# Nanobody replacements at the surface of a DUF503 protein

The target was a DUF503 domain-containing protein from Synergistales, possibly a single domain of it, and the binder was a nanobody. Every structure and binding effect described here is a computational prediction, not a measurement.

Target sequence: MTGVPKIFLAITLMTIRIPSAGSLKDRRHVVKSLIDLLRKRLNVSVSDLGPDNTWDLAYIAVASVTSSAKEAESLLDAVERSVLSAEAKNGFEIINFDREVEYYGQIKG

Starting nanobody: QVQLQESGGGLVQAGGSLRLSCAVSGIIASSATVYWYRQAPGKQRELVAIISSSGIIVYADSAKGRFTISRDNTKNTVYLQMDNLKPEDTAVYYCNARLRFVQYWGQGTQVTVSS

A model of the two together, with the target as the first chain:
């Protein structure tokens, strides 16, 4: 019943548009700036999922491990607030922000 | 059919208050991120406030401390309470709802703040 710690994952997939981008270099600059912002402010792993063949769109994944569902939700709130705040000033638009907490009850040793 | 209908604009003296409404039909307002924008004649459209589907709220610097965004899920409506209004707040105010790859826009409501 008890004794084994539970693992909670805070997960988000965001879709952003970069309407001011005119090149893949412009896209990389905006995406890197956002990724760096998130890593600097929060204890998260962040990945650019592409697509690599367009410069005005990016899928960005964010994840972190937490010890409770409440902590995971607080982290996702902080991620969302950071991204929304940056949207107003940083040359991208949020198309979608899917967020989820996953639970893992047992890890085999 | 999704529709966003702004209301509550008008003429008000500086220092006054207005409450704008964005009535949403065709989708659940709380499933979308809703933005208030404004655009004065000859100026670029600028962000005023955001309320996300998760309830996260963000304000532009020009709105902080004076404007309050909120959502009433029973009325499927998003509000923008604007206090201590200044002539530079004069603009057409638009609501915009974003749900997945689709954006919906209202028609706008005029706010005019006289000195």
């Amino acid at each position: 019943m008890t004794g084994v710690p539970k693992i909670f994952l805070a997960i988000t997939l965001m879709t952003i548009r970069i309407p001011s981008a005119g090149s893949l270099k412009d896209r990389r600059h905006v995406v890197k700036s956002l990724i760096d912002l998130l890593r600097k402010r929060l204890n998260v792993s962040v990945s650019d999922l592409g697509p690599d063949n367009t410069w005005d769109l990016a899928y960005i994944a964010v994840a972190s491990v937490t010890s409770s569902a409440k902590e995971a939700e607080s982290l996702l709130d902080a991620v969302e607030r950071s991204v929304l705040s940056a949207e107003a000033k940083n040359g991208f638009e949020i198309i979608n922000f899917d967020r989820e907490v996953e639970y893992y009850g047992q890890i085999k040793g | 059919q999704v529709q966003l209908q702004e209301s509550g604009g008008g003429l008000v003296q500086a220092g006054g208050s207005l409450r704008l409404s964005c009535a949403v039909s065709g989708i659940i307002a709380s499933s979308a991120t809703v933005y208030w924008y404004r655009q004065a004649p000859g100026k670029q459209r600028e962000l005023v406030a955001i309320i996300s589907s998760s309830g996260i709220i963000v304000y532009a610097d020009s709105a902080k401390g004076r404007f309050t965004i909120s959502r009433d899920n029973t009325k499927n409506t998003v509000y923008l309470q604007m206090d201590n209004l200044k002539p530079e707040d004069t603009a057409v105010y638009y609501c915009n709802a974003r749900l997945r790859f689709v954006q919906y826009w209202g028609q706008g409501t005029q706010v005019t703040v006289s000195s």

Residues are numbered sequentially along each chain, without an antibody numbering scheme.

The starting design straddled a helical face of the target and the strands beside it. In CDR2, I50, I56 and V58 gathered around target L84, with I56 also lying against target D77, E80 and R81. Binder S52 and S54 hydrogen-bonded to target E80, and S54 rested on target R99. Further along, framework L47 met target A88, while target E87 took a hydrogen bond from Y35 of CDR1 and a salt bridge from R98 of CDR3.

CDR3 also covered the strands. Its R98 bonded to the backbone of target I94, R100 lay on target N96 and paired with target D98, and F101 sat against target T15, Y59 and I95.

Each mutant was made from, and compared with, the best design up to that point, called the template. Replacements always refer to the binder.

## 1. Positions 54 and 56

With S to R at position 54 and I to E at position 56, the binder was predicted to bind the target far less readily. No reliable pose emerged. Glutamate would put a negative charge near target D77 and E80, and arginine a positive one near target R99, so either could have been responsible.

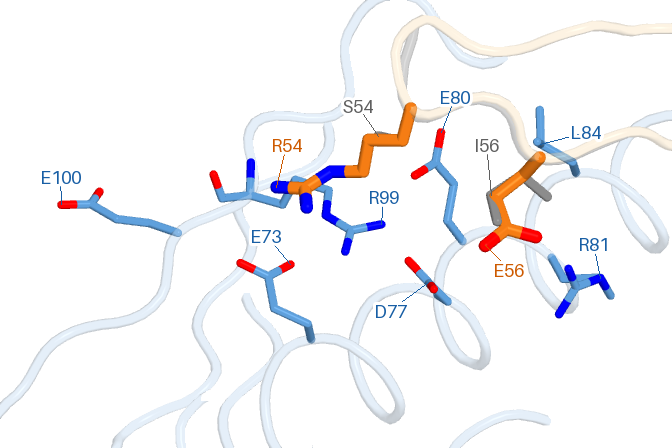
I to E at position 56 and S to R at position 54, laid onto the template's pose near target D77, E80, L84 and R99, with old side chains gray, new ones orange and target residues blue. Throughout, dashed lines are the polar contacts of just the one model drawn; the text goes by what most predictions agree on, which may be fewer bonds.

## 2. Positions 35, 56 and 101

The model suggested that Y to K at position 35, I to T at position 56 and F to A at position 101 left affinity lower than before. Binder K35 formed a salt bridge with target E87, while binder R98 gave up its own, pairing with target E93 and approaching the like-charged target R17. Binder T56 hydrogen-bonded to target E80 but lost D77, and binder A101 only grazed the strands. The new polar contacts apparently did not repay these losses.

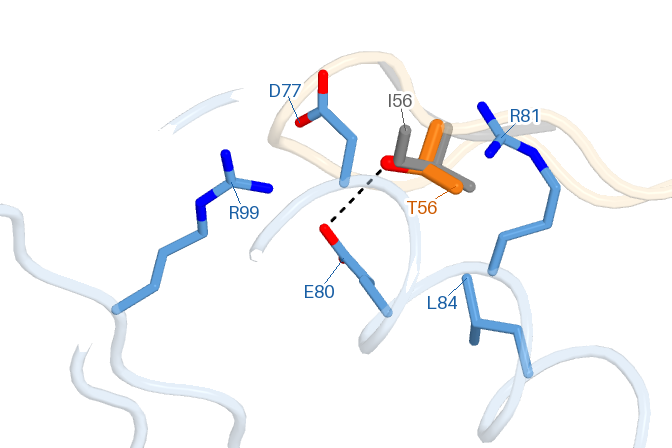
I to T at position 56, with target D77, E80, R81 and L84.

## 3. Position 101

Introduced alone, F to L at position 101 gave a reduced predicted affinity. Leucine kept target I95 but no longer reached T15 or Y59, and binder L47 came away from target A88. Probably it covered less of the strand surface and offered nothing in exchange.

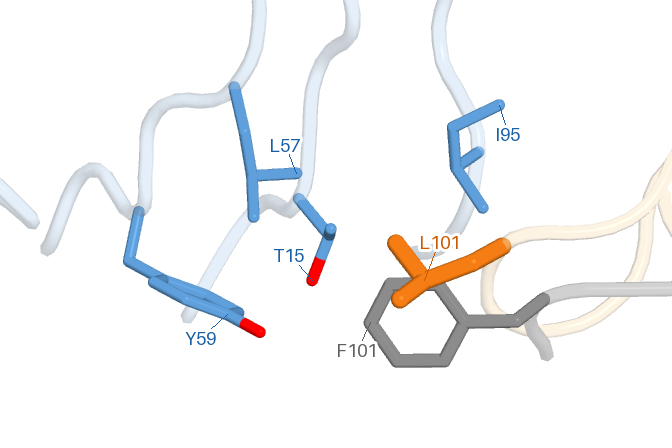
F to L at position 101, with target T15, Y59 and I95.

## 4. Positions 56, 58 and 98

It seemed that I to N at position 56, V to Y at position 58 and R to W at position 98 left the computed affinity much lower. The complex could not be placed with confidence. The replacements disturbed the nonpolar cover over target L84 and removed the charge facing target E87, and their effects could not be separated.

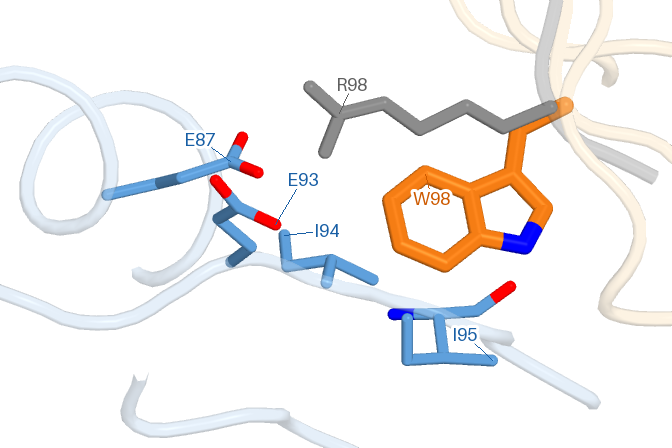
R to W at position 98, laid onto the template's pose beside target E87, E93 and I94.

## 5. Positions 54 and 98

In this model, S to A at position 54 and R to S at position 98 appeared to leave the binder much worse at binding, with no dependable pose. Alanine has no hydroxyl for target E80, and serine cannot form a salt bridge with target E87, so polar anchors were probably lost at both ends of the site.

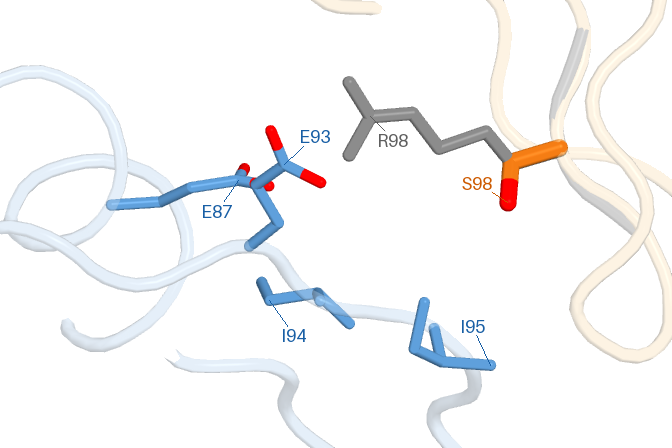
R to S at position 98, laid onto the template's pose beside target E87 and I94.

## 6. Position 58

Carrying V to W at position 58, the binder was expected to bind far less readily. Valine had fitted against target L84, whereas the tryptophan mutant found no convincing pose. Since nothing else changed, the likely explanation was too little room for so large a ring against the helix.

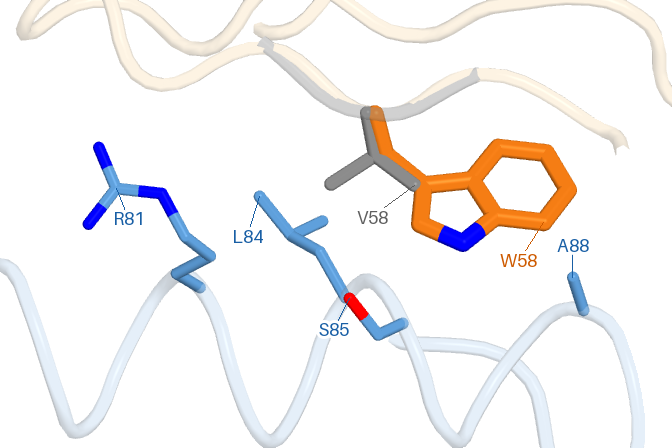
V to W at position 58, laid onto the template's pose near target R81, L84, S85 and A88.

## 7. Position 99

The model suggested that L to E at position 99 left affinity higher than before. Neither side chain made a lasting contact with the target, so the contacts did not explain the gain. This mutant became the template.

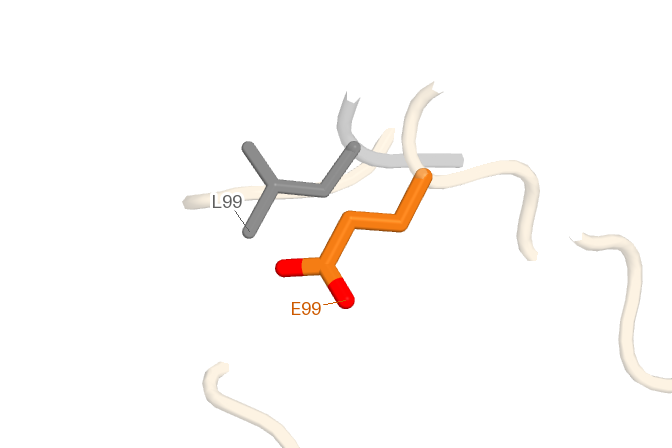
L to E at position 99, with no target residue near enough to be drawn.

## 8. Positions 28, 33 and 101

Introduced together, I to A at position 28, T to N at position 33 and F to E at position 101 gave an improved predicted affinity. Binder position 28 had no stable contact before or after, and N33 merely brushed target L84 and I94. Binder E101 kept the phenylalanine's contact with target I95 but not with T15. These contacts offered no clear reason for the gain, though the ring was evidently dispensable in this combination. All three replacements entered the template.

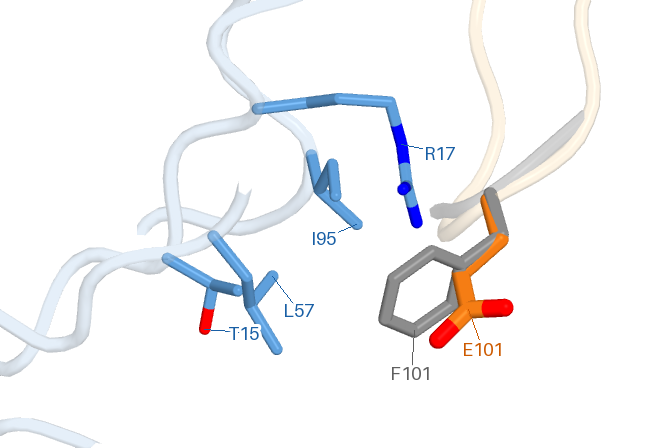
F to E at position 101, with target T15, R17, L57 and I95.

## 9. Position 98

It seemed that R to D at position 98 left the predicted affinity far lower, and no trustworthy pose remained. The arginine had paired with target E87. Aspartate would remove that salt bridge and set a negative charge near target E87 and E93. As a lone replacement, it gave the clearest evidence that this position needed its long, basic side chain.

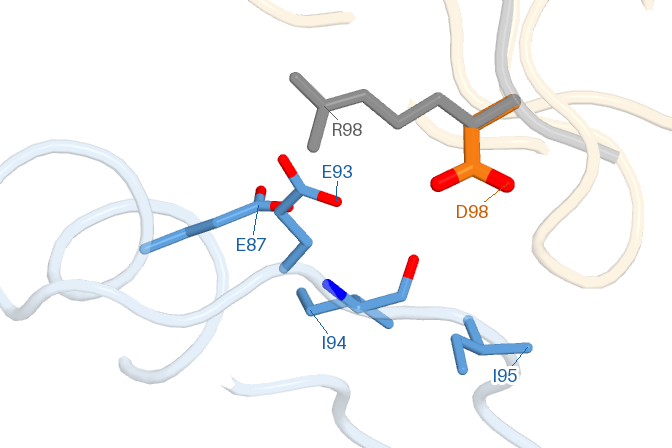
R to D at position 98, laid onto the template's pose beside target E87 and E93.

## 10. Positions 53 and 103

In this model, S to K at position 53 and Q to V at position 103 appeared to leave the binder better at binding. Where serine had made no regular contact, binder K53 formed a salt bridge with target D98 and a hydrogen bond to the backbone of target F97. Position 103 traded a hydrogen bond to target E93 for nonpolar contact with target I95.

Nearby, binder R98 regained its bond to the target I94 backbone and binder E101 hydrogen-bonded to target T15, although binder V58 lost touch with target R81. The pair probably secured the strand side of the site, and both passed into the template.

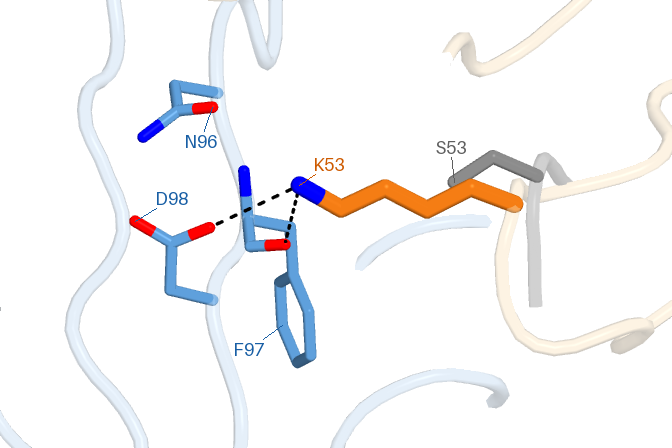
S to K at position 53, with target N96, F97 and D98.

## 11. Positions 58, 101 and 103

With V to Y at position 58, E to P at position 101 and V to M at position 103, the binder was predicted to bind far less readily. Its pose was left uncertain. Binder E101 had bonded to target T15 and, backbone to backbone, to target I95. Proline lacks both a polar side chain and an amide hydrogen, and tyrosine may also have crowded target L84 and S85.

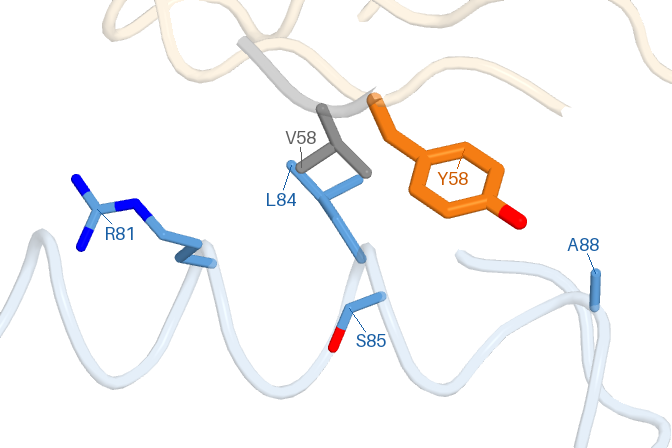
V to Y at position 58, with target R81, L84, S85 and A88.

## 12. Positions 33, 101 and 103

The model suggested that N to S at position 33, E to F at position 101 and V to Q at position 103 left affinity lower than before. Binder F101 lay on target T15, L57 and I95 without the glutamate's hydrogen bonds, and Q103 exchanged target I95 for E93. Binder S33 made no lasting contact, and K53 lost its bond to the target F97 backbone. Restoring the ring apparently did not offset the weakened network along the strands.

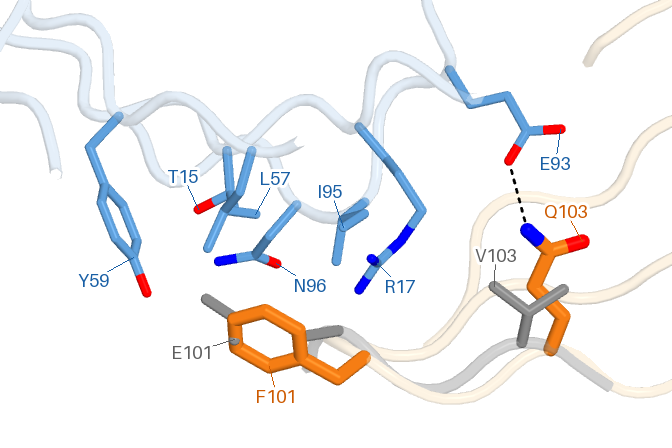
E to F at position 101 and V to Q at position 103, with target T15, L57, E93 and I95.

## 13. Position 58

Introduced into the binder, V to I at position 58 gave an essentially conserved predicted affinity. Isoleucine kept target L84 and S85 and also reached R81. There seemed to be room for an extra methyl group but little reward for it, and the template kept valine.

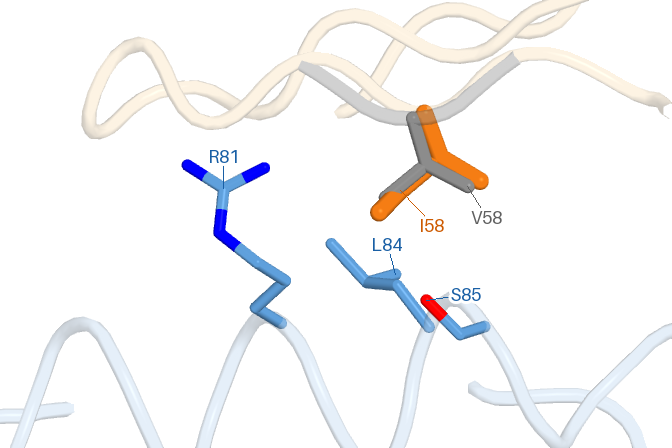
V to I at position 58, with target R81, L84 and S85.

## 14. Positions 35 and 101

It seemed that Y to N at position 35 and E to M at position 101 left the computed affinity much lower, with no credible pose. Asparagine was probably too short to reach target E87 as tyrosine had, and methionine could not reproduce the glutamate's hydrogen bond to target T15.

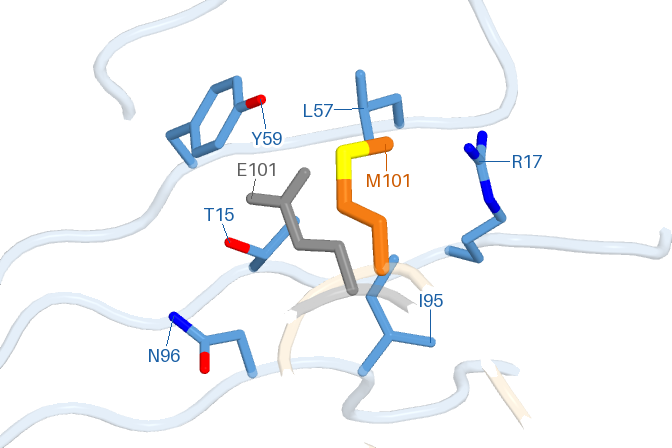
E to M at position 101, laid onto the template's pose near target T15, R17 and I95.

## 15. Positions 57 and 98

In this model, I to L at position 57 and R to G at position 98 appeared to leave the binder far worse at binding. No firm placement was found. Binder I57 had bonded to target R81 through its backbone, which leucine could also do. Suspicion therefore fell on glycine, which removed the side chain spanning target E87, I94 and I95.

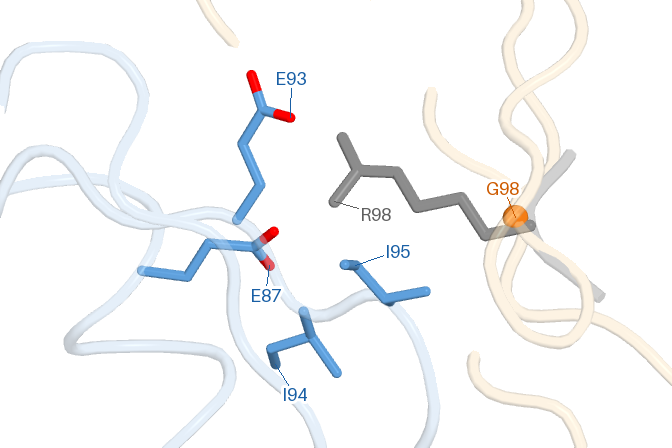
R to G at position 98, with target E87, I94 and I95.

## 16. Positions 56 and 58

Bearing I to S at position 56 and V to I at position 58, the binder was expected to bind far less readily. It took a different pose, in which both residues left the helix and only skimmed the strands near target R17 and I95. Because isoleucine at 58 had been tolerated alone, the serine was the likelier cause, being too small and polar to cover target D77 through L84.

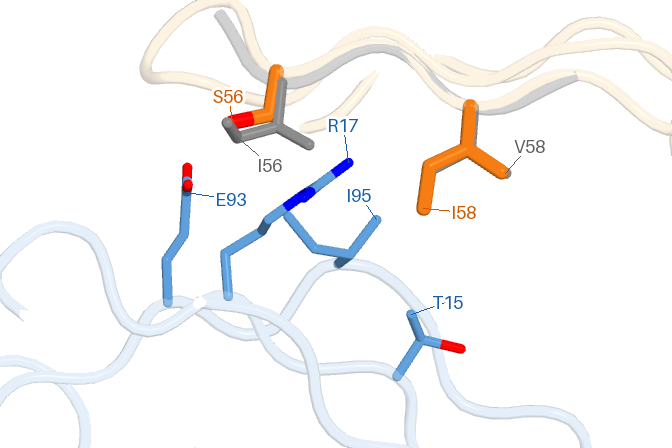
I to S at position 56 and V to I at position 58, with the old binder laid onto the new pose near target T15, R17, E93 and I95.

## 17. Positions 54 and 100

The model suggested that S to F at position 54 and R to N at position 100 left affinity about where it was. Binder F54 lost the hydrogen bond to target E80 but lay against target E80, F97 and R99, which perhaps compensated. Binder position 100 by now only brushed target I95 and N96, with either side chain. The template was unchanged.

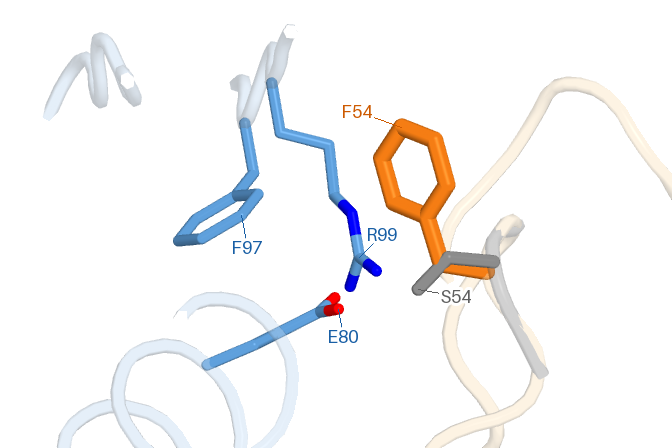
S to F at position 54, with target E80, F97 and R99.

## 18. Positions 50, 52 and 54

Introduced together, I to L at position 50, S to R at position 52 and S to G at position 54 gave a severely compromised predicted affinity. The mutant had no well-defined pose. Both hydroxyls facing target E80 were gone, and the contact with target L84 was reshaped. Arginine complemented E80 in charge but may have been too long for the space.

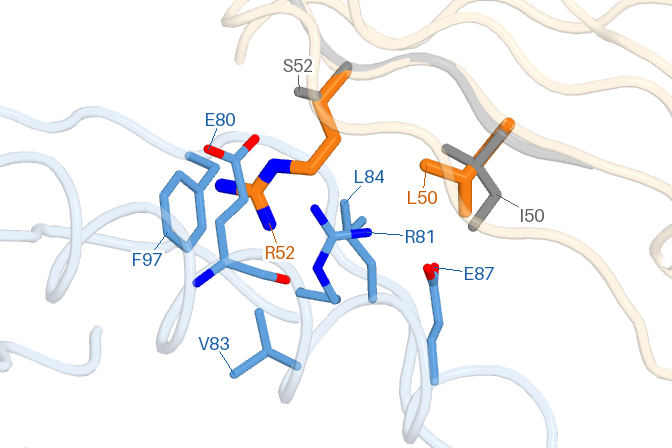
S to R at position 52 and I to L at position 50, laid onto the template's pose near target E80, L84 and F97.

## 19. Positions 52, 54 and 57

It seemed that S to T at position 52, S to D at position 54 and I to S at position 57 left the predicted affinity far lower. Binder T52 lay on target L84 instead of bonding to E80, and binder D54 brought a like charge close to target E80. Binder S57 kept the backbone bond to target R81. Elsewhere, binder K53 lost its salt bridge to target D98, I56 left target L84, and E101 lost its bond to target T15. Repulsion at E80 plausibly unsettled the wider interface.

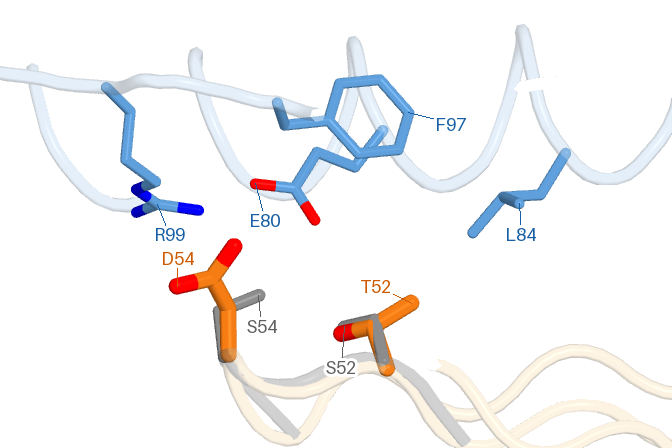
S to D at position 54 and S to T at position 52, with target E80, L84 and R99.

## The final design and what the target wants

The best design was mutant 10, with a confidently modelled interface and far better predicted binding than the start. It carried I to A at position 28, T to N at 33, S to K at 53, L to E at 99, F to E at 101 and Q to V at 103.

Final nanobody: QVQLQESGGGLVQAGGSLRLSCAVSGIAASSANVYWYRQAPGKQRELVAIISKSGIIVYADSAKGRFTISRDNTKNTVYLQMDNLKPEDTAVYYCNAREREVVYWGQGTQVTVSS

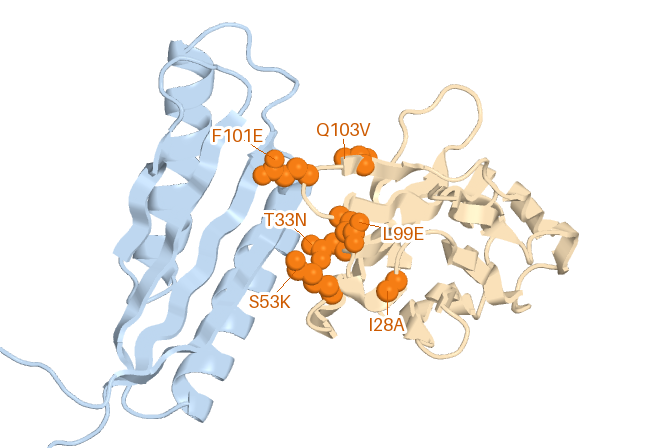
The whole final complex, with the target pale blue, the binder pale orange and the side chains that differ from the start as orange spheres.

On the helix, the predictions favored compact aliphatic side chains around target L84: isoleucine at binder positions 50 and 56, and valine or isoleucine at 58. Target E87 was best served by binder R98 together with Y35, and target E80 by serines at 52 and 54, although phenylalanine at 54 was tolerated in one pairing.

On the strands, they favored lysine at binder position 53 for target D98 and the F97 backbone, glutamate at 101 for target T15 and I95, and valine at 103 against I95. These arrived in combinations, so their individual shares remained unknown. Glutamate at binder position 99 helped by itself, without a visible contact.

The predictions argued most directly against an acid at binder position 98 and a bulky ring at 58. On the evidence of combined replacements, they also disfavored any other loss of binder R98, polar residues at 56, and negative charge beside target E80.